The starting design is a 125-residue nanobody that sits against a set of strands on elongation factor P from the Microgenomates group.

Target: MEKTKATQLKKGNILQLDGAVWVVVSSERNFRGRGAGSVTIKMRNVKTGASVSRNYRSDELFELMQTQTLPLQYLYKTGESLFFMNPLDYEQYELAAELVGDLAKYLKEEQTVHVMMYENTPLSIIPPKSVRLKVTAAEDAVKGDTTGNAKKPVTLETGATIMAPLFIKPGEEIIVNAETGEYVERANN

Starting design: EVQLVESGGGLVEAGGSLRLSCVASGLDLDDAIVAWFRQVPGQEREFVSHIGWSSDRTYYADSVKGRFTISRDNAKNAMYLQMNELKPDDTAVYYCAAGLLSGGFRRILSSMEFWGQGTQVTVSS

Folding the sequences together gives this model.
């Protein structure tokens, strides 16, 4: 079993702690000047769904649990949950929206998303590297005002707003880095 | 008490059509994930179709895609399965099922909370 310091814990890590298994929802390092700081970890119990927020020393060690990944089809989102389907057996999975966070802005329904599993329970997603999304709104660029690196806000079909080159128009599909929310390129058409 | 009641089954010739209904009481279907399953005696229950919670998006097993259509009527608290181009292989007991959302972590279809009693569909050759 791998042990990890509190400062290295990330959203989606699966911990065994106090006789239970937890998924890390967020971590925030608290630095207080002299030497060691602390880390505040918000986590959810995988069996009960209960959330706790606890403070640990930066050097506290945690046991990370082994997980597996399933490619699942993203179906839809509610205010509290995202829903996925295994296309092979049609099983469906509910995953708390809090664990997906802002990444949900870049997920397109019906796309394949890799979902991290612990004993057949979905606990987090692995962000796709890039996603293909249609632009639904963009202002026209001002003529003669380009420098080659100029960018403008555009709205995507998922409702997210990103900065994109001035030549991007509504109706076009673009490739977006899902981890950073940054424009990558036009989709090849 | 939650109850799901299926109806509309029967005997039909191959190539024919049937429309199954599932009426719920004690539960609003627009607050649930709802699905149709079927079972041939001696076999495990098989997924047929589902309609998404608060969404009109529909999903089908490959064996029925293009022939079956799921729909929902929230005013009647009912779900329907229109079955066209029926084949002898579609012969089974058809079940309506519903599951509540929890905001948690779970397998949904394997843990559906509410099931109807089933309605027999028999397709003759």
């Amino acid at each position: 079993m791998e042990k990890t310091k509190a400062t290295q814990l990330k959203k989606g890590n699966i911990l065994q702690l106090d006789g239970a298994v937890w998924v890390v929802v967020s971590s925030e390092r608290n630095f207080r000047g002299r030497g060691a700081g602390s880390v505040t970890i918000k986590m959810r119990n995988v069996k009960t769904g209960a959330s706790v927020s606890r403070n640990y020393r930066s050097d506290e060690l945690f046991e990370l649990m082994q997980t597996q990944t399933l490619p699942l089809q993203y179906l839809y989102k509610t205010g509290e949950s995202l829903f996925f389907m295994n296309p092979l057996d049609y099983e469906q999975y509910e995953l708390a929206a809090e664990l997906v966070g802002d990444l949900a802005k870049y997920l397109k329904e019906e796309q394949t998303v890799h979902v991290m599993m612990y004993e057949n329970t979905p606990l987090s997603i692995i962000p796709p590297k890039s996603v293909r999304l249609k632009v639904t709104a963009a202002e026209d660029a001002v003529k003669g005002d380009t420098t080659g690196n100029a960018k403008k806000p555009v709205t995507l079909e998922t409702g997210a707003t990103i900065m994109a080159p001035l030549f991007i128009k509504p109706g076009e599909e673009i490739i977006v880095n899902a981890e950073t929310g940054e424009y990558v390129e036009r989709a090849n058409n | 008490e939650v109850q799901l009641v299926e109806s509309g089954g029967g005997l039909v010739e191959a190539g024919g059509s049937l429309r199954l209904s599932c009426v719920a009481s004690g539960l609003d279907l627009d607050d649930a994930i709802v699905a149709w399953f079927r079972q041939v005696p001696g076999q495990e229950r098989e997924f047929v179709s589902h309609i998404g919670w608060s969404s009109d998006r529909t999903y089908y097993a490959d064996s029925v895609k293009g022939r079956f259509t799921i729909s929902r009527d929230n005013a009647k608290n009912a779900m329907y399965l229109q079955m066209n181009e029926l084949k002898p292989d579609d012969t089974a007991v058809y079940y309506c099922a519903a599951g509540l959302l929890s905001g948690g972590f779970r397998r949904i279809l394997s843990s559906m909370e509410f099931w109807g009693q089933g309605t027999q569909v028999t397709v003759s050759s």

Numbering runs sequentially along each chain and follows no antibody scheme. All structures and effects on binding come from computation, with none measured in a laboratory.

The binder's CDR3 loop runs along the target strand from Glu91 to Glu94, forming backbone hydrogen bonds. CDR2 meets target Leu75, Tyr76, Thr78 and Glu109, CDR1 touches target Phe83, and the framework rests on target Tyr90. This design is the first running best.

## Mutant 1: positions 109 and 110

What happens with Leu109 to Ile and Ser110 to Asp? The pair is predicted to impair binding and is dropped. Both original residues hydrogen-bond to target Glu91, and the leucine also lies against target Gln92. The mutant has no reliable pose, but Asp110 would plausibly bring a repelling charge close to that glutamate.

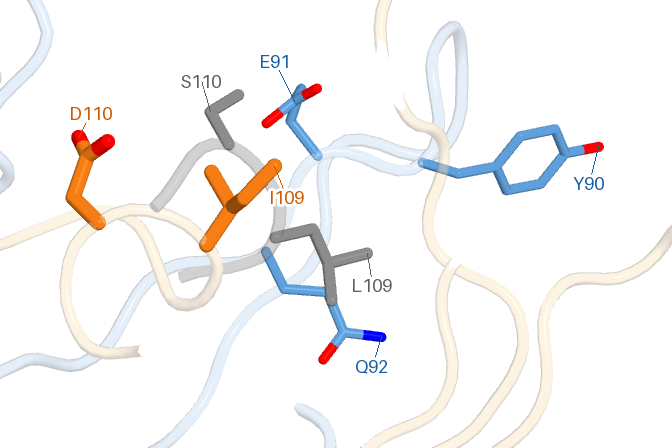
Leu109 to Ile and Ser110 to Asp, with old side chains gray, new ones orange, and target Tyr90, Glu91 and Gln92 blue. Each close-up shows one of several predicted models, with close polar atoms joined by dashes; the description keeps to bonds found in a majority of the models.

## Mutant 2: positions 59 and 109

How do Tyr59 to Met and Leu109 to Tyr fare? They are predicted to impair binding, so the starting design stays. One edit removes a ring from beside target Leu75, and the other adds a ring near target Glu91 and Gln92. The new placement is too uncertain to show which matters.

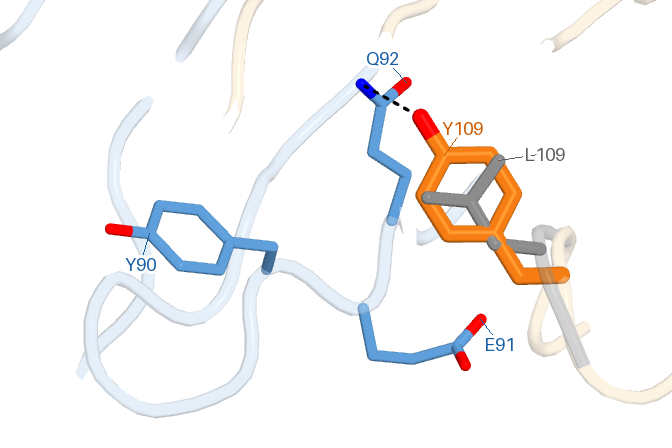
Leu109 to Tyr beside target Tyr90, Glu91 and Gln92.

## Mutant 3: positions 105 and 109

What follows from Phe105 to Asp and Leu109 to Phe? This mutant is predicted to improve binding and becomes the running best. Phe105 lay in a largely hydrophobic patch that also includes target Arg44. Aspartate gives up much of that packing, but forms a salt bridge with the arginine and a hydrogen bond to the backbone of target Ala96.

Phe109 keeps the leucine's contacts, and its larger ring also reaches target Tyr90. Either edit could be what outweighs the loss of backbone hydrogen bonds from binder Ser102 and Gly104.

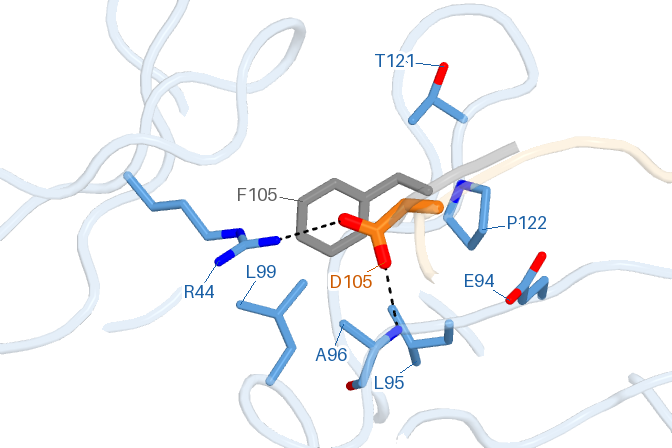
Phe105 to Asp among target Arg44, Leu95, Ala96 and Pro122.

## Mutant 4: positions 57, 59 and 102

What do Arg57 to Val, Tyr59 to Lys and Ser102 to Leu do? They are predicted to impair binding greatly and are discarded. No dependable pose emerges. Chemically, valine cannot keep Arg57's salt bridge to target Glu109, nor leucine the serine's side-chain hydrogen bond to target Glu94. Lysine may also be a poor substitute for a ring against target Leu75 and Tyr76.

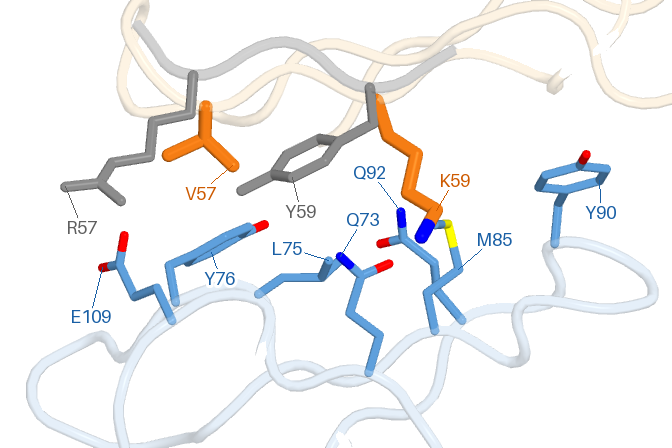
Tyr59 to Lys and Arg57 to Val, overlaid on the earlier pose near target Leu75, Tyr76 and Glu109.

## Mutant 5: positions 53, 106 and 108

What about Trp53 to Thr, Arg106 to Phe and Ile108 to Asn? The combination is predicted to impair binding severely, and the running best stands. Trp53 covered target Tyr76 and Thr78, Arg106 paired with target Glu94, and Ile108 nestled against target Phe83 and Tyr93. A polar asparagine may suit those rings poorly, though the mutant cannot be placed with confidence.

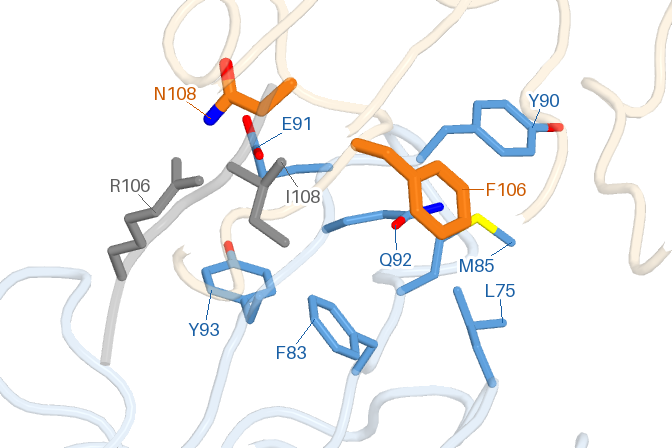
Ile108 to Asn and Arg106 to Phe, overlaid on the earlier pose near target Phe83, Gln92 and Tyr93.

## Mutant 6: positions 107 and 108

How does the design respond to Arg107 to Tyr and Ile108 to Val? These edits are predicted to impair binding greatly, and neither is kept. Arg107 lay along target Glu91, Tyr93 and Asn120, where a rigid, neutral ring may fit less well than a flexible, positive chain. Valine trims the side chain facing target Phe83. Their effects cannot be separated here, and the new pose is uncertain.

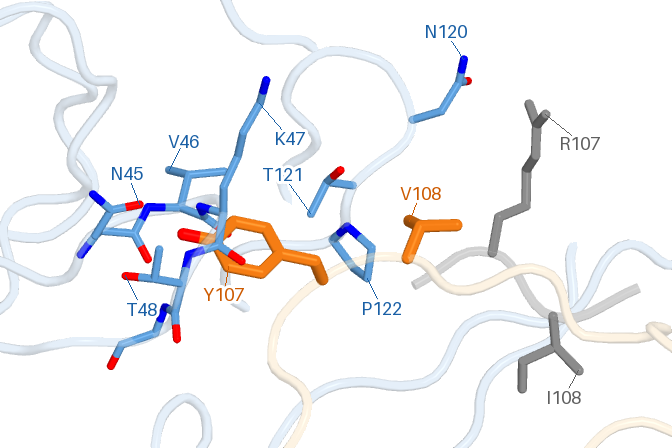
Ile108 to Val and Arg107 to Tyr, overlaid on the earlier pose with target Lys47, Asn120 and Thr121.

## Mutant 7: positions 59, 102 and 109

Where do Tyr59 to Lys, Ser102 to Ala and Phe109 to Leu lead? Predicted to impair binding sharply, they are set aside. They remove the rings touching target Leu75, Tyr76 and Tyr90, along with the hydroxyl bonded to target Glu94. Those losses are plausible causes, but there is no trustworthy structure to check.

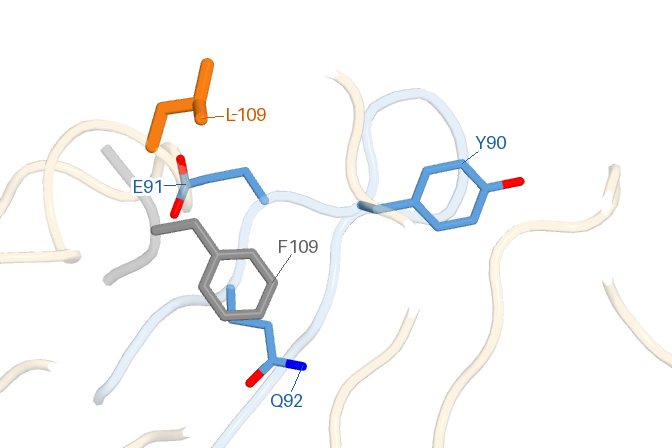
Phe109 to Leu, overlaid on the earlier pose beside target Tyr90, Glu91 and Gln92.

## Mutant 8: positions 54 and 105

What is the effect of Ser54 to His with Asp105 to Lys? The mutant is predicted to impair binding and is not kept. Binder position 54 only grazes target Thr78 either way. Lys105 loses the aspartate's salt bridge to target Arg44 and its neighbouring contacts, and merely brushes target Glu94. Binder Ser102, Gly103 and Arg106 also lose hydrogen bonds to that glutamate, suggesting that the charge reversal unsettles the loop.

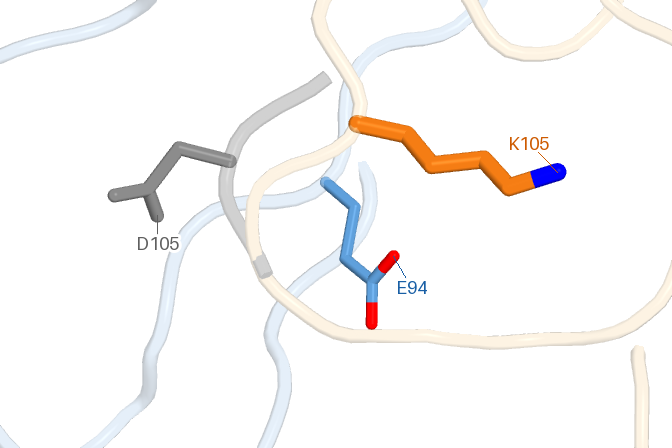
Asp105 to Lys near target Glu94, with the old binder overlaid on the new pose.

## Mutant 9: positions 57, 108 and 109

What comes of Arg57 to Lys, Ile108 to Val and Phe109 to Tyr? Together they are predicted to impair binding greatly, leaving the running best in place. The original residues meet target Glu109, Phe83 and Tyr90, respectively. Each replacement is chemically similar, and with no credible new pose, the contacts do not explain so large a drop.

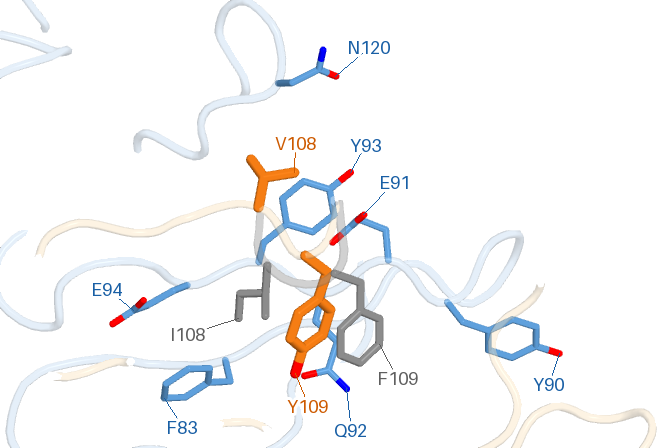
Ile108 to Val and Phe109 to Tyr, overlaid on the earlier pose by target Phe83 and Tyr90 through Glu94.

## Mutant 10: positions 50 and 52

How do His50 to Ala and Gly52 to Trp turn out? The pair is predicted to impair binding heavily and is dropped. His50 rested on target Gln92, while Gly52 just skimmed target Tyr76. The mutant's placement is unresolved, but alanine may leave a gap and tryptophan may crowd a spot that had no side chain.

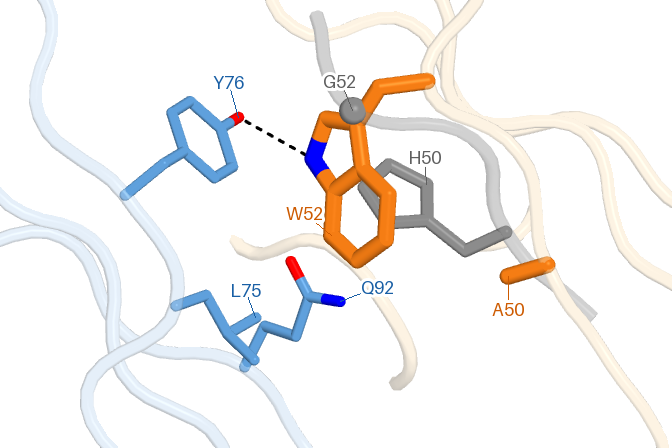
Gly52 to Trp and His50 to Ala near target Leu75, Tyr76 and Gln92.

## Mutant 11: positions 33, 57 and 107

What results from Ile33 to Val, Arg57 to His and Arg107 to Leu? This set is predicted to impair binding greatly and goes no further. Ile33 had only a light contact with target Phe83, whereas the arginines met target Glu109 and Glu91. Losing positive charge near those acids may be costly, although no firm pose confirms it.

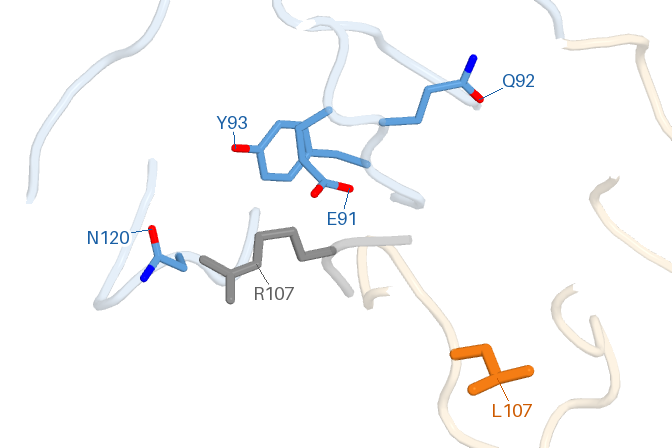
Arg107 to Leu, overlaid on the earlier pose near target Glu91, Tyr93 and Asn120.

## Mutant 12: positions 53, 101 and 106

What happens with Trp53 to Leu, Leu101 to Pro and Arg106 to Gly? They are predicted to improve binding, and all three enter the running best. Leu53 preserves the tryptophan's contacts with target Tyr76 and Thr78 and adds target Phe83. Pro101 brushes target Glu94, where leucine had no stable contact.

Gly106 gives up the arginine's salt bridge and backbone bond to that glutamate, while binder Ser102 gains a backbone bond to it. Binder Asp105 loses its hold on target Leu95 and Ala96. This mixed exchange does not clearly explain the gain; proline and glycine may favor a better-fitting loop shape.

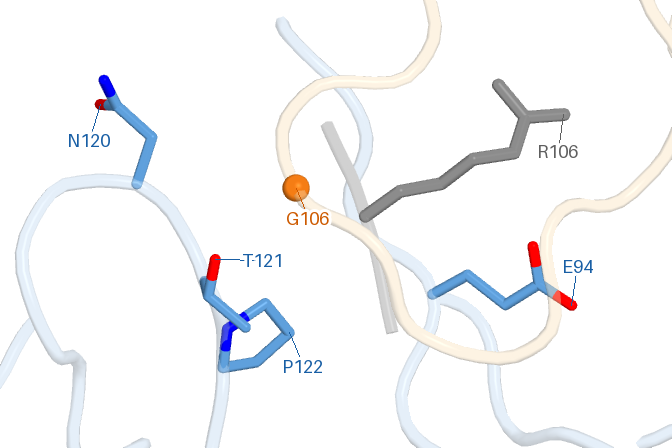
Arg106 to Gly near target Glu94, Asn120, Thr121 and Pro122.

## Mutant 13: positions 105 and 108

What do Asp105 to Gly and Ile108 to Val do? Binding is predicted to stay about the same, so the running best is retained. By now Asp105 only grazes target Lys47 and Thr121, so it may have little to lose. Val108 keeps the isoleucine's packing and backbone bond to target Gln92, though not the bond to target Glu91. Binder Gly106 gains a backbone bond to target Glu94, while binder His50 loses its packing against target Gln92.

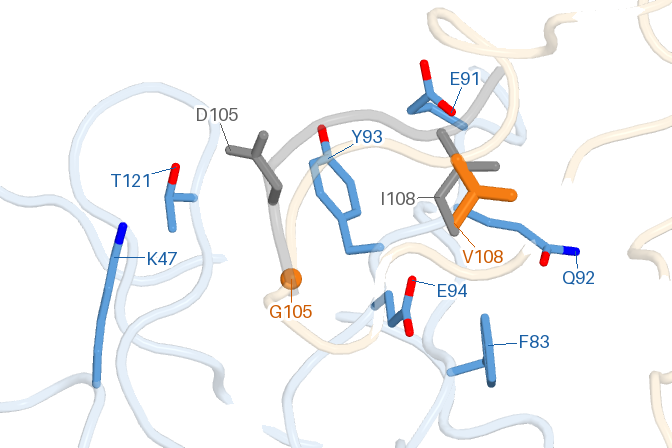
Ile108 to Val and Asp105 to Gly with target Lys47, Phe83, Gln92, Glu94 and Thr121.

## Mutant 14: positions 53 and 109

How do Leu53 to Lys and Phe109 to Tyr fare? They are predicted to impair binding and are left behind. Lys53 retains the backbone bond to target Tyr76 but loses the leucine's packing against target Tyr76, Thr78 and Phe83. Tyr109 keeps the phenylalanine's contacts and adds a hydrogen bond to target Gln92. The lost packing may outweigh that bond, though contacts also shift at binder His50, Tyr59 and Ser102.

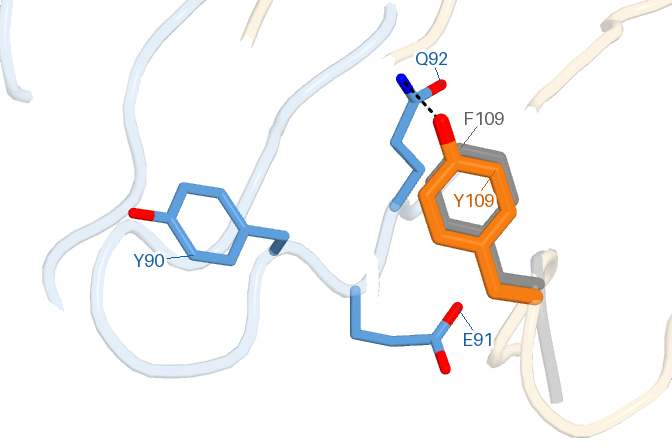
Phe109 to Tyr beside target Tyr90, Glu91 and Gln92.

## Mutant 15: positions 55 and 59

What about Ser55 to Thr and Tyr59 to Leu? Predicted binding is essentially unchanged, and neither edit is adopted. Thr55 reaches target Tyr76, where serine made no lasting contact. Leu59 still touches target Leu75 and adds target Met85, but loses the tyrosine's hydrogen bond to the Leu75 backbone and its contact with target Tyr76. The gains and losses may cancel.

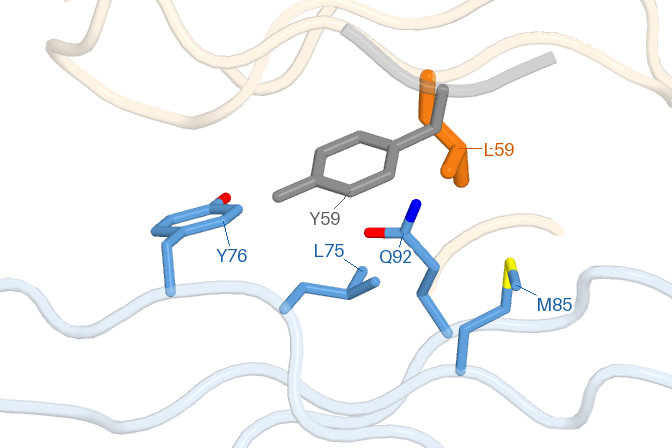
Tyr59 to Leu among target Leu75, Tyr76, Met85 and Gln92.

## Mutant 16: positions 104, 105 and 108

What follows from Gly104 to Val, Asp105 to Gly and Ile108 to Val? The mutant is predicted to improve binding and becomes the running best. Gly104 had no persistent contact, whereas valine settles against target Thr48 and Gly49. Gly105 touches the target only lightly, Val108 keeps the isoleucine's contacts, and binder Gly106 gains a backbone bond to target Glu94.

The edits at 105 and 108 were neutral together in mutant 13. That points to Val104 as the source of the gain in this background, probably through its new packing.

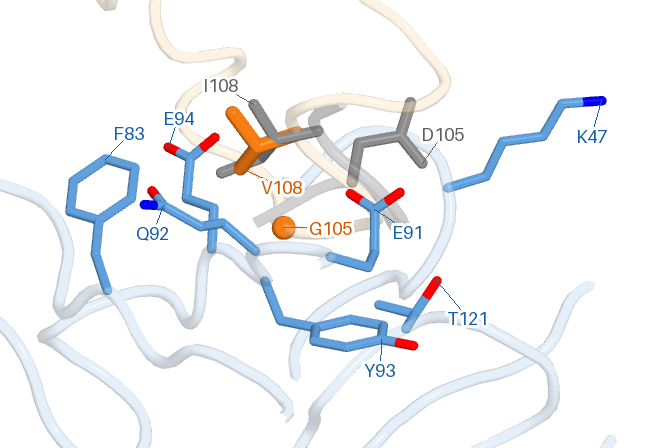
Ile108 to Val and Asp105 to Gly near target Lys47, Phe83, Glu91 through Glu94, and Thr121.

## What this target wants

Mutant 16 is the overall best. It is predicted to bind far better than the start, with moderate confidence in the modelled interface. It carries Trp53 to Leu, Leu101 to Pro, Gly104 to Val, Phe105 to Gly, Arg106 to Gly, Ile108 to Val and Leu109 to Phe.

Final design: EVQLVESGGGLVEAGGSLRLSCVASGLDLDDAIVAWFRQVPGQEREFVSHIGLSSDRTYYADSVKGRFTISRDNAKNAMYLQMNELKPDDTAVYYCAAGLPSGVGGRVFSSMEFWGQGTQVTVSS

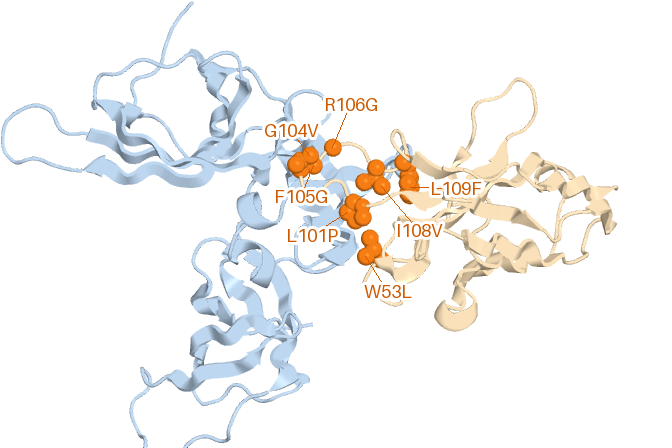
The whole final complex, with the target pale blue, the binder pale orange and side chains that differ from the start as orange spheres.

The predictions favor a CDR3 that hydrogen-bonds along target Glu91 to Glu94, using its backbone and the hydroxyls of Ser102 and Ser110. Around this they favor nonpolar packing: Leu53 against target Tyr76 and Thr78, Val104 against target Thr48 and Gly49, valine or isoleucine at 108 against target Phe83 and Tyr93, and Phe109 against target Tyr90. Binder position 59 accepts tyrosine or, alongside Thr55, leucine. Positions 105 and 106 can be glycine in the loop containing Pro101.

The predictions also favor keeping binder Arg57 near target Glu109 and binder Arg107 near target Glu91. They disfavor mutants carrying lysine at 53, 59 or 105, tryptophan at 52, asparagine at 108, tyrosine at 109 or aspartate at 110. Because these edits always came with others, each is a reason for caution and none is an isolated cause.